Q: What is the starting design, and how does it sit?

A: It is a nanobody against a HEAT repeat domain-containing protein from Thomasclavelia.

Target: MKTDTETLRKRGFLTNTEAEPYFLYSKEELLELLKDKTAVNRTAALFILRSFVDINELDEILLRMLVKEKALYTKLEICDILTTGNELTIKRMIPYMGTIRGNQHRTIPEKVSKKKSYPLPRDIIARTMAKMNPDYFSTILEIINYPEDKVVAEAIDAIGWMVFYHQELATAKNYQTVIQSFERYHDNELMKWKLIICLSSFNQSEAFLKQLDFQNPVVQAEIERSLSLINKRKSKVVY

Nanobody: EVQLVESGGGVVQPGGSLRLSCVASRIDFDKAVMAWYRQTPGNQRDWLATIYPSGITKYADSVKGRFTVSRDNAKNTVYLQMNSLRPEDTALYYCRDTKYNYWGQGTLVTVSS

The predicted pose of the binder on its target:
Amino acid sequence: MKTDTETLRKRGFLTNTEAEPYFLYSKEELLELLKDKTAVNRTAALFILRSFVDINELDEILLRMLVKEKALYTKLEICDILTTGNELTIKRMIPYMGTIRGNQHRTIPEKVSKKKSYPLPRDIIARTMAKMNPDYFSTILEIINYPEDKVVAEAIDAIGWMVFYHQELATAKNYQTVIQSFERYHDNELMKWKLIICLSSFNQSEAFLKQLDFQNPVVQAEIERSLSLINKRKSKVVY
Amino acid sequence: EVQLVESGGGVVQPGGSLRLSCVASRIDFDKAVMAWYRQTPGNQRDWLATIYPSGITKYADSVKGRFTVSRDNAKNTVYLQMNSLRPEDTALYYCRDTKYNYWGQGTLVTVSS
Repeated sequence: MKTDTETLRKRGFLTNTEAEPYFLYSKEELLELLKDKTAVNRTAALFILRSFVDINELDEILLRMLVKEKALYTKLEICDILTTGNELTIKRMIPYMGTIRGNQHRTIPEKVSKKKSYPLPRDIIARTMAKMNPDYFSTILEIINYPEDKVVAEAIDAIGWMVFYHQELATAKNYQTVIQSFERYHDNELMKWKLIICLSSFNQSEAFLKQLDFQNPVVQAEIERSLSLINKRKSKVVY
Repeated sequence: EVQLVESGGGVVQPGGSLRLSCVASRIDFDKAVMAWYRQTPGNQRDWLATIYPSGITKYADSVKGRFTVSRDNAKNTVYLQMNSLRPEDTALYYCRDTKYNYWGQGTLVTVSS
């Protein structure tokens, strides 16, 4: 018989009852269990710790763990815990943006996505930020002004995702902050490409996007995709 | 979307008891890990107790033996029984589904002579 269960456990998938042996462990014992060689046991420790340990005590531990963690479901649990964080958690996440794994866009893709949804951030930290409570959006938006382009690149993805799914954030002030970043990166086509995607979250950008003219056909196609997303959102309004 | 309504707070003398309630809506309560916290002005929220769907509980050292957390899944309600209350237990008390970063208005407990 196949043991698909062995594969899930190797990836850290925790079943409903597998945490129960550890419920009575002390905080110190659970923190030690985070270092266990067995992925399911690390996920169990995370599941229990999140229920009683303050997020600002955990967040730095989790970020360091995430750098080295290879088990899929253990990584998902870490990220899910971090989404419950606050302003301090966001600030502690910033140094890790663009540094974990190599999945980030380093160059503009050869083809534009055909999906009519907002793209999920590739960077694991940016993806986590995008899913945080939108009440912390102003802290996330401030990252667009950071000096390190690697950090800003991933922040743009998080900003665009959050605004796309929380349209109350698409204010004139927030739009102004994002559009100013376009001027900062006048010589950086990768950053402009990311900003074009981000601007799809702001209906205010329609006229600006229509004015853009790029030689790179993929960037030009991305402008059209961003306009299509704006149009789709506007067409949901019923008179 | 998640709604948590705390109640049962009030004024009580040292040594007294109170029972707090928290009614949850718009969550899958049977699978939720529920917790109680308290907060005094100018301070972080302090964790007090957690109850798992299985009924297993954990307590902060400061309240262990005095406070008891319980749940009634039929009523989507979690309780905090507080005995042997002390002036330092004076605080705003919150319940929480530990999966979400959401805080209601809480219920005020005042312990004073």

All structures and binding effects here are model predictions, not experimental findings. Numbering runs sequentially along each chain.

The binder's CDR2 lies against target F23, F47 and S51. Binder V33 also packs on F47, and framework W47 on target F52. In CDR3, T98 rests on target S51, K99 pairs with D80, and N101 reaches T84, G85 and N133. Each variant is compared with the template, the best design so far.

Q: What do T50L and K58M do in CDR2?

A: The variant is predicted to bind far worse, with no reliable pose. Binder T50 hydrogen-bonds to the backbone of target S51, and K58 to that of F23 and Y25. Neither new side chain can donate these bonds, a plausible cause.

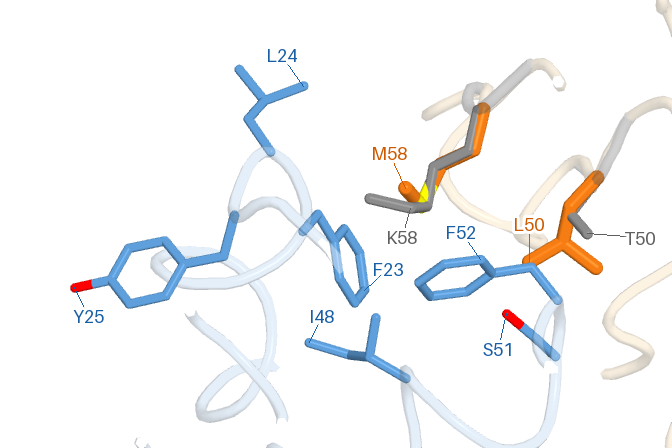
T50L and K58M overlaid on the earlier pose near target F23, Y25 and S51, with old side chains gray, new ones orange and target residues blue. The close-ups each come from a single predicted structure, whose polar contacts are dashed; the text goes by what most predictions agree on, which may be fewer bonds.

Q: And R96L in CDR3?

A: The predicted effect is negative. The arginine only grazes target T84, and leucine makes no lasting contact. So faint a contact hardly explains the loss.

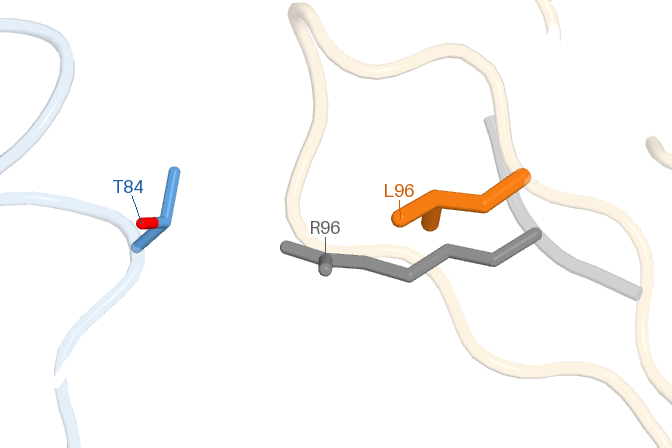
R96L beside target T84.

Q: How about S54G with N101T?

A: This pair is predicted to bind worse. Glycine gives up serine's light touch on target E20 and F23 in CDR2. Threonine still packs on target T84 and bonds to N133, but lacks asparagine's hydrogen bonds to the T84 and G85 backbone. Either mutation could be responsible.

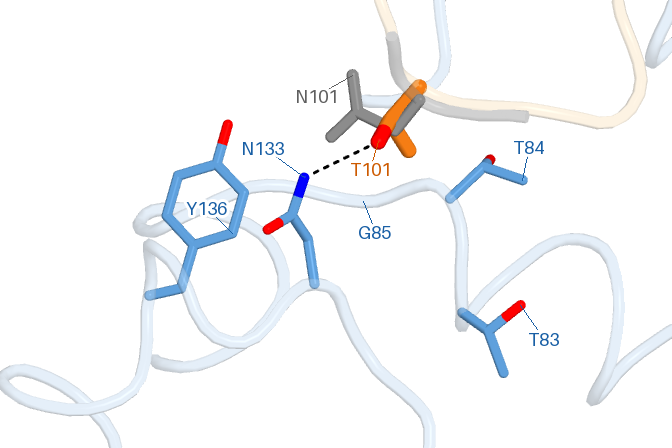
N101T near target T84, G85 and N133.

Q: What happens with Y52E?

A: It is predicted to bind far worse, and no dependable pose emerges. The binder's tyrosine packs on target F23 and F47 and hydrogen-bonds to S51. Glutamate probably fails by putting a charge against this aromatic patch.

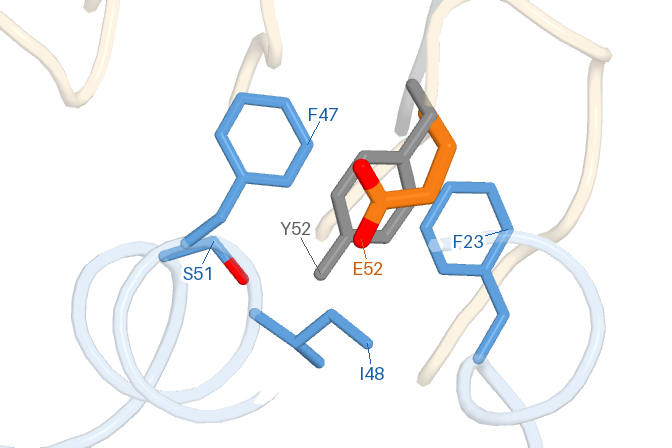
Y52E near target F23, F47 and S51.

Q: What about A35H with K99E?

A: The predicted effect is strongly negative, leaving the pose uncertain. In CDR1, histidine adds bulk where alanine just brushes target S51. K99E turns the salt-bridge partner of target D80 into a like charge. Crowding or repulsion could account for it.

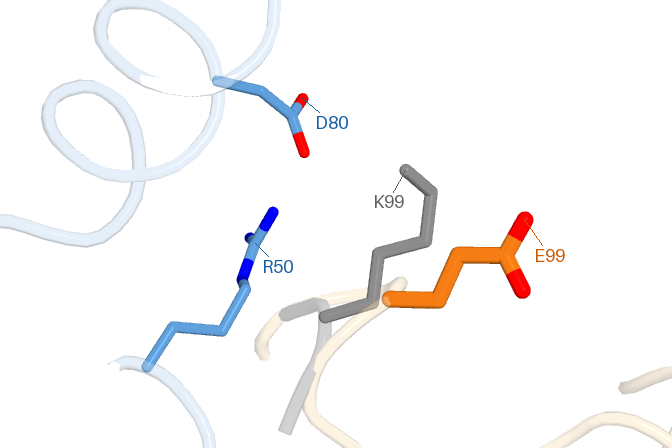
K99E overlaid on the earlier pose near target R50 and D80.

Q: And Y52F?

A: It is predicted to bind better and becomes the template. The ring stays on target F23 and F47 and now packs on S51 instead of hydrogen-bonding to it. Burying the hydroxyl may cost more than its bond repays.

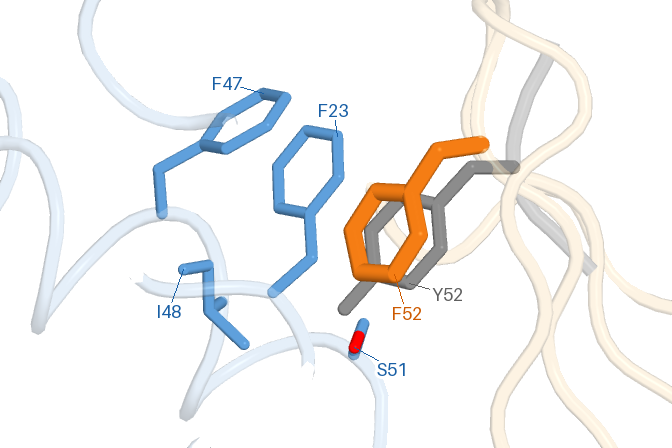
Y52F beside target F23, F47 and S51.

Q: How do V33W and N101Y fare?

A: Together they are predicted to bind worse. Tryptophan spreads from target F47 onto N16, A19, F23, I48 and S51, and new contacts appear elsewhere. But binder F52 leaves F47, and tyrosine loses the hydrogen bond to the T84 backbone. The extra contacts may come at the expense of better ones.

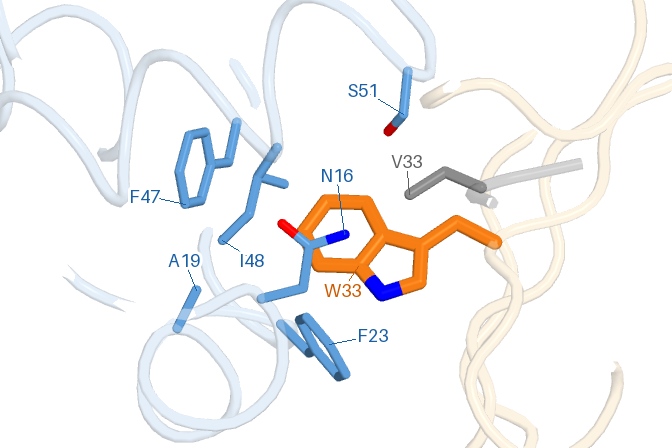
V33W among target N16, A19, F23, F47, I48 and S51.

Q: What comes of T50S with T98F?

A: The predicted effect is strongly negative, with no trustworthy pose. Both binder threonines sit against target S51. Serine keeps a hydroxyl but loses a methyl, while phenylalanine may be too large to fit; their effects cannot be separated.

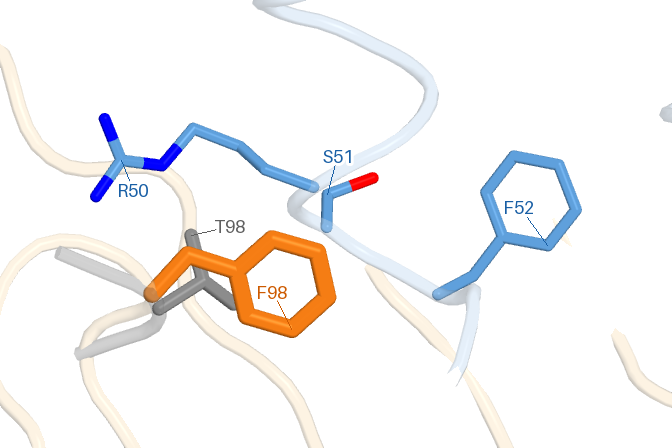
T98F overlaid on the earlier pose near target R50, S51 and F52.

Q: And S54F with K58W?

A: This variant is predicted to bind far worse and has no clear placement. One ring replaces a serine skimming target E20 and F23. The other replaces the lysine that bonds to the F23 and Y25 backbone and packs on target F52. Bulk or lost bonds may be to blame.

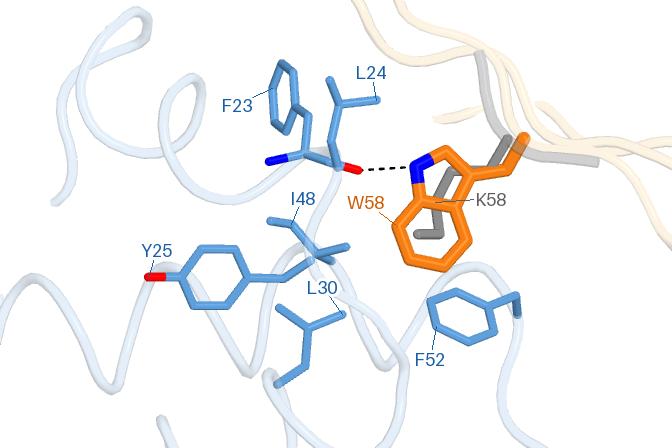
K58W near target F23, Y25 and F52.

Q: What do F52L and N101R do?

A: Their predicted effect is negative. Leucine packs on target E20 and F23, giving up F47 and S51. Arginine trades the T84 backbone bond for one to K131 and adds packing on M132 and N133. These gains, and others in CDR2, apparently do not offset the losses.

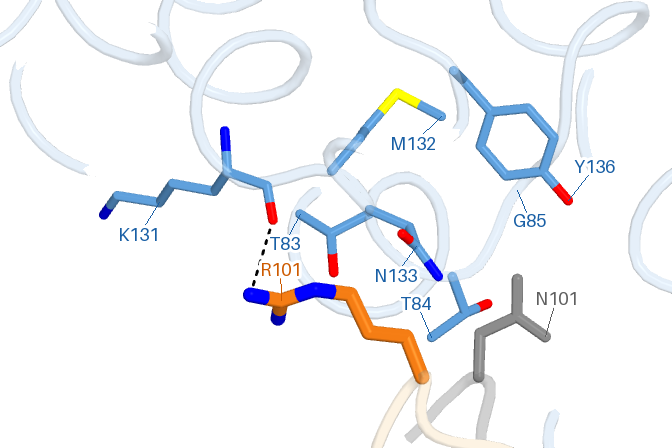
N101R near target T84, K131, M132 and N133.

Q: How about F52I with T98P?

A: Predicted binding is about the same, so the template stays. Isoleucine also swaps target F47 and S51 for E20, while proline keeps threonine's packing on S51. Binder T50 and K58 gain packing on F23, perhaps compensating. A ring at binder position 52 thus seems dispensable in this combination.

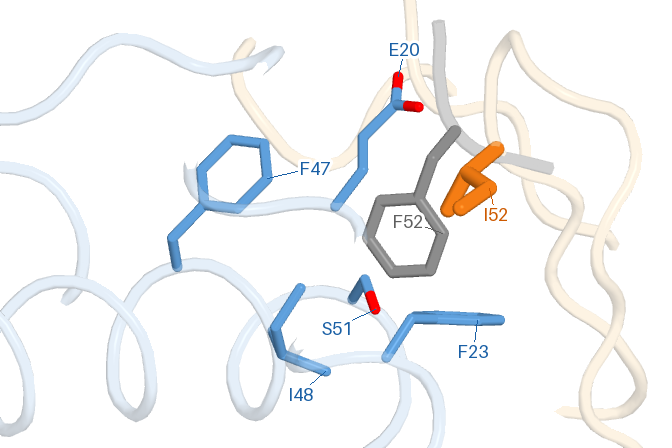
F52I near target E20, F23, F47 and S51.

Q: What does R96L do on the Y52F template?

A: It is again predicted to bind worse. The faint contact with target T84 goes, and binder F52 also stops packing on S51. The arginine may support the binding surface indirectly.

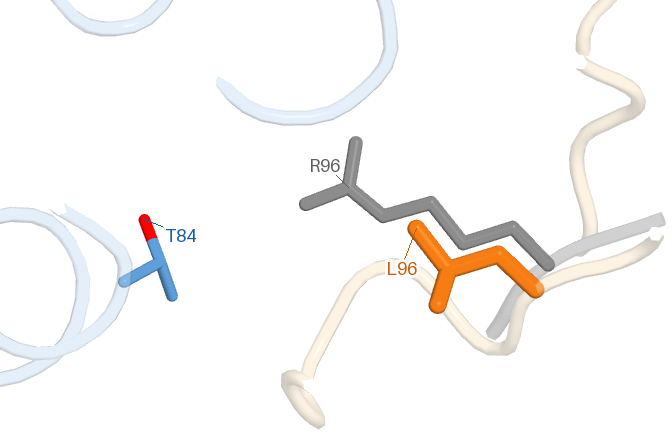
R96L near target T84.

Q: And I56G with Y100H?

A: The predicted effect is positive, and both mutations join the template. Glycine nearly gives up isoleucine's packing on target F23, while histidine brushes T84, where tyrosine had no steady contact. Binder F52 and P53 now pack on target E20, and the S54 backbone hydrogen-bonds to it. CDR2 may settle closer, though neither mutation can be credited alone.

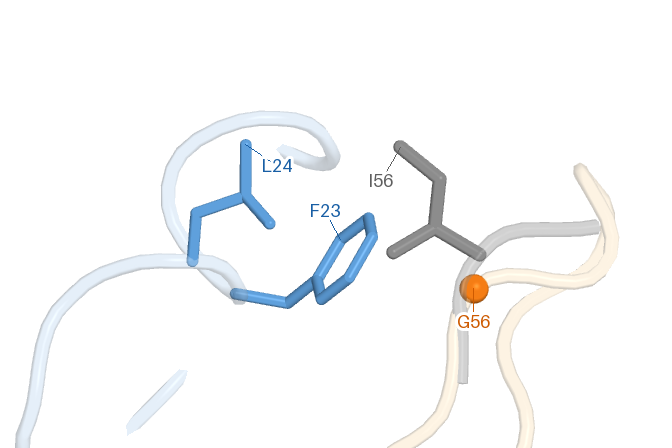
I56G near target F23 and L24.

Q: What about K58R?

A: The predicted effect is neutral, and lysine stays. Arginine keeps the bonds to the target's F23 and Y25 backbone and the packing on its F52, but loses the template's packing on F23 and I48. This suggests that a long, positive hydrogen-bond donor is what matters.

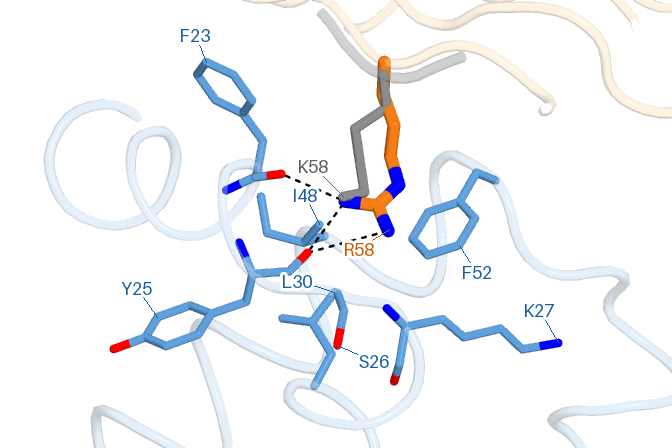
K58R near target F23, Y25, I48 and F52.

Q: And T57V in CDR2?

A: It is predicted to bind about as well and is not kept. These similarly shaped residues both only skim target F23. Neighbouring binder K58 loses its packing on F23 and I48, at no apparent cost.

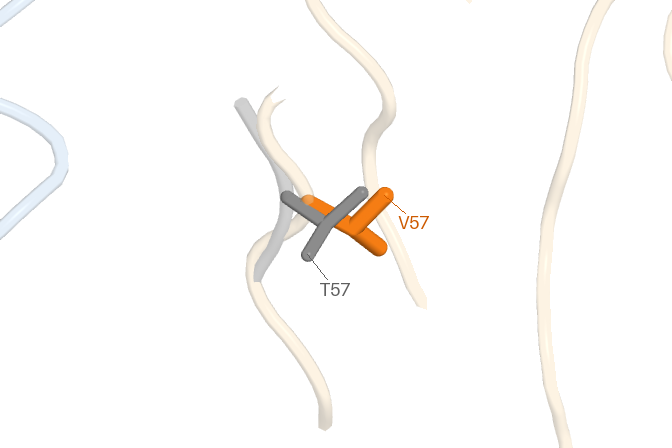
T57V, with no target residue close enough to be drawn.

Q: How does Y102D in CDR3 fare?

A: Predicted binding is essentially unchanged, so tyrosine remains. The ring packs on target N133, which aspartate hardly reaches, so that contact probably contributes little.

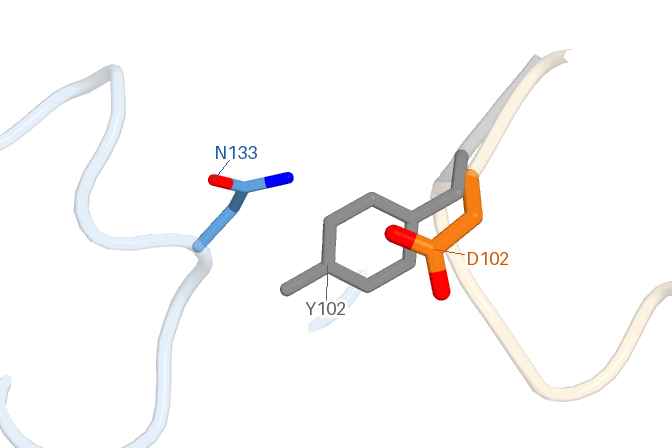
Y102D beside target N133.

Q: What about T50M with K58D?

A: The pair is predicted to bind far worse, with no convincing pose. Methionine lacks the hydroxyl that bonds to the target's S51 backbone. Aspartate is short, negative and unable to donate lysine's bonds to F23 and Y25. Either loss might unseat CDR2.

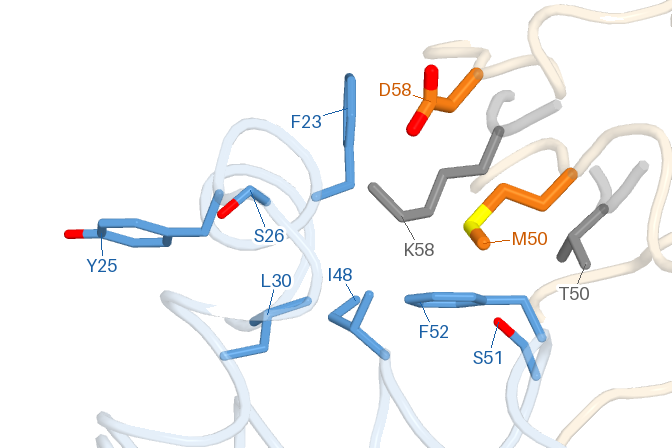
T50M and K58D near target F23, Y25, S51 and F52.

Q: Which design is best overall?

A: The one carrying Y52F, I56G and Y100H. It is predicted to bind far better than the start, with a confidently modelled interface.

Final design: EVQLVESGGGVVQPGGSLRLSCVASRIDFDKAVMAWYRQTPGNQRDWLATIFPSGGTKYADSVKGRFTVSRDNAKNTVYLQMNSLRPEDTALYYCRDTKHNYWGQGTLVTVSS

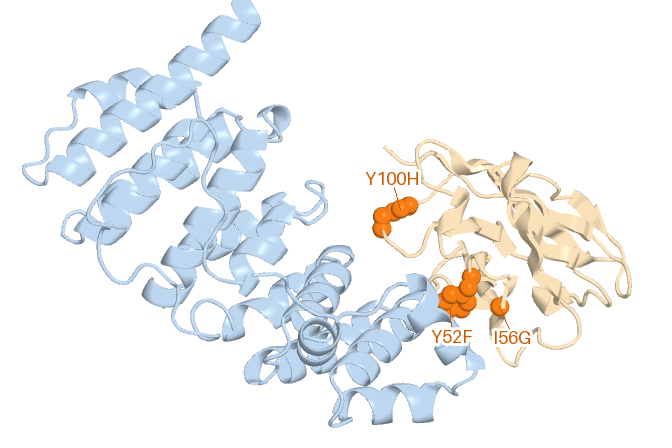
The final complex, with the target pale blue, the binder pale orange and the side chains that differ from the start as orange spheres.

Q: What does this target want from a binder?

A: The predictions favor a hydrophobic side chain at binder position 52, with phenylalanine covering target E20, F23, F47, I48 and S51. Around it, they favor backbone hydrogen bonds: T50 to target S51, lysine or arginine at 58 to F23 and Y25, and N101 to T84. Binder V33, W47 and T98 supply packing, while P53 and S54 engage target E20 in the design with G56 and H100. Binder positions 57 and 102 look tolerant.

They disfavor glutamate at binder position 52 and leucine at 96. Replacing T50 or N101, removing the positive charge at 58 or 99, and adding bulk at 33, 35, 54 or 98 also look risky, though that evidence comes only from paired mutations.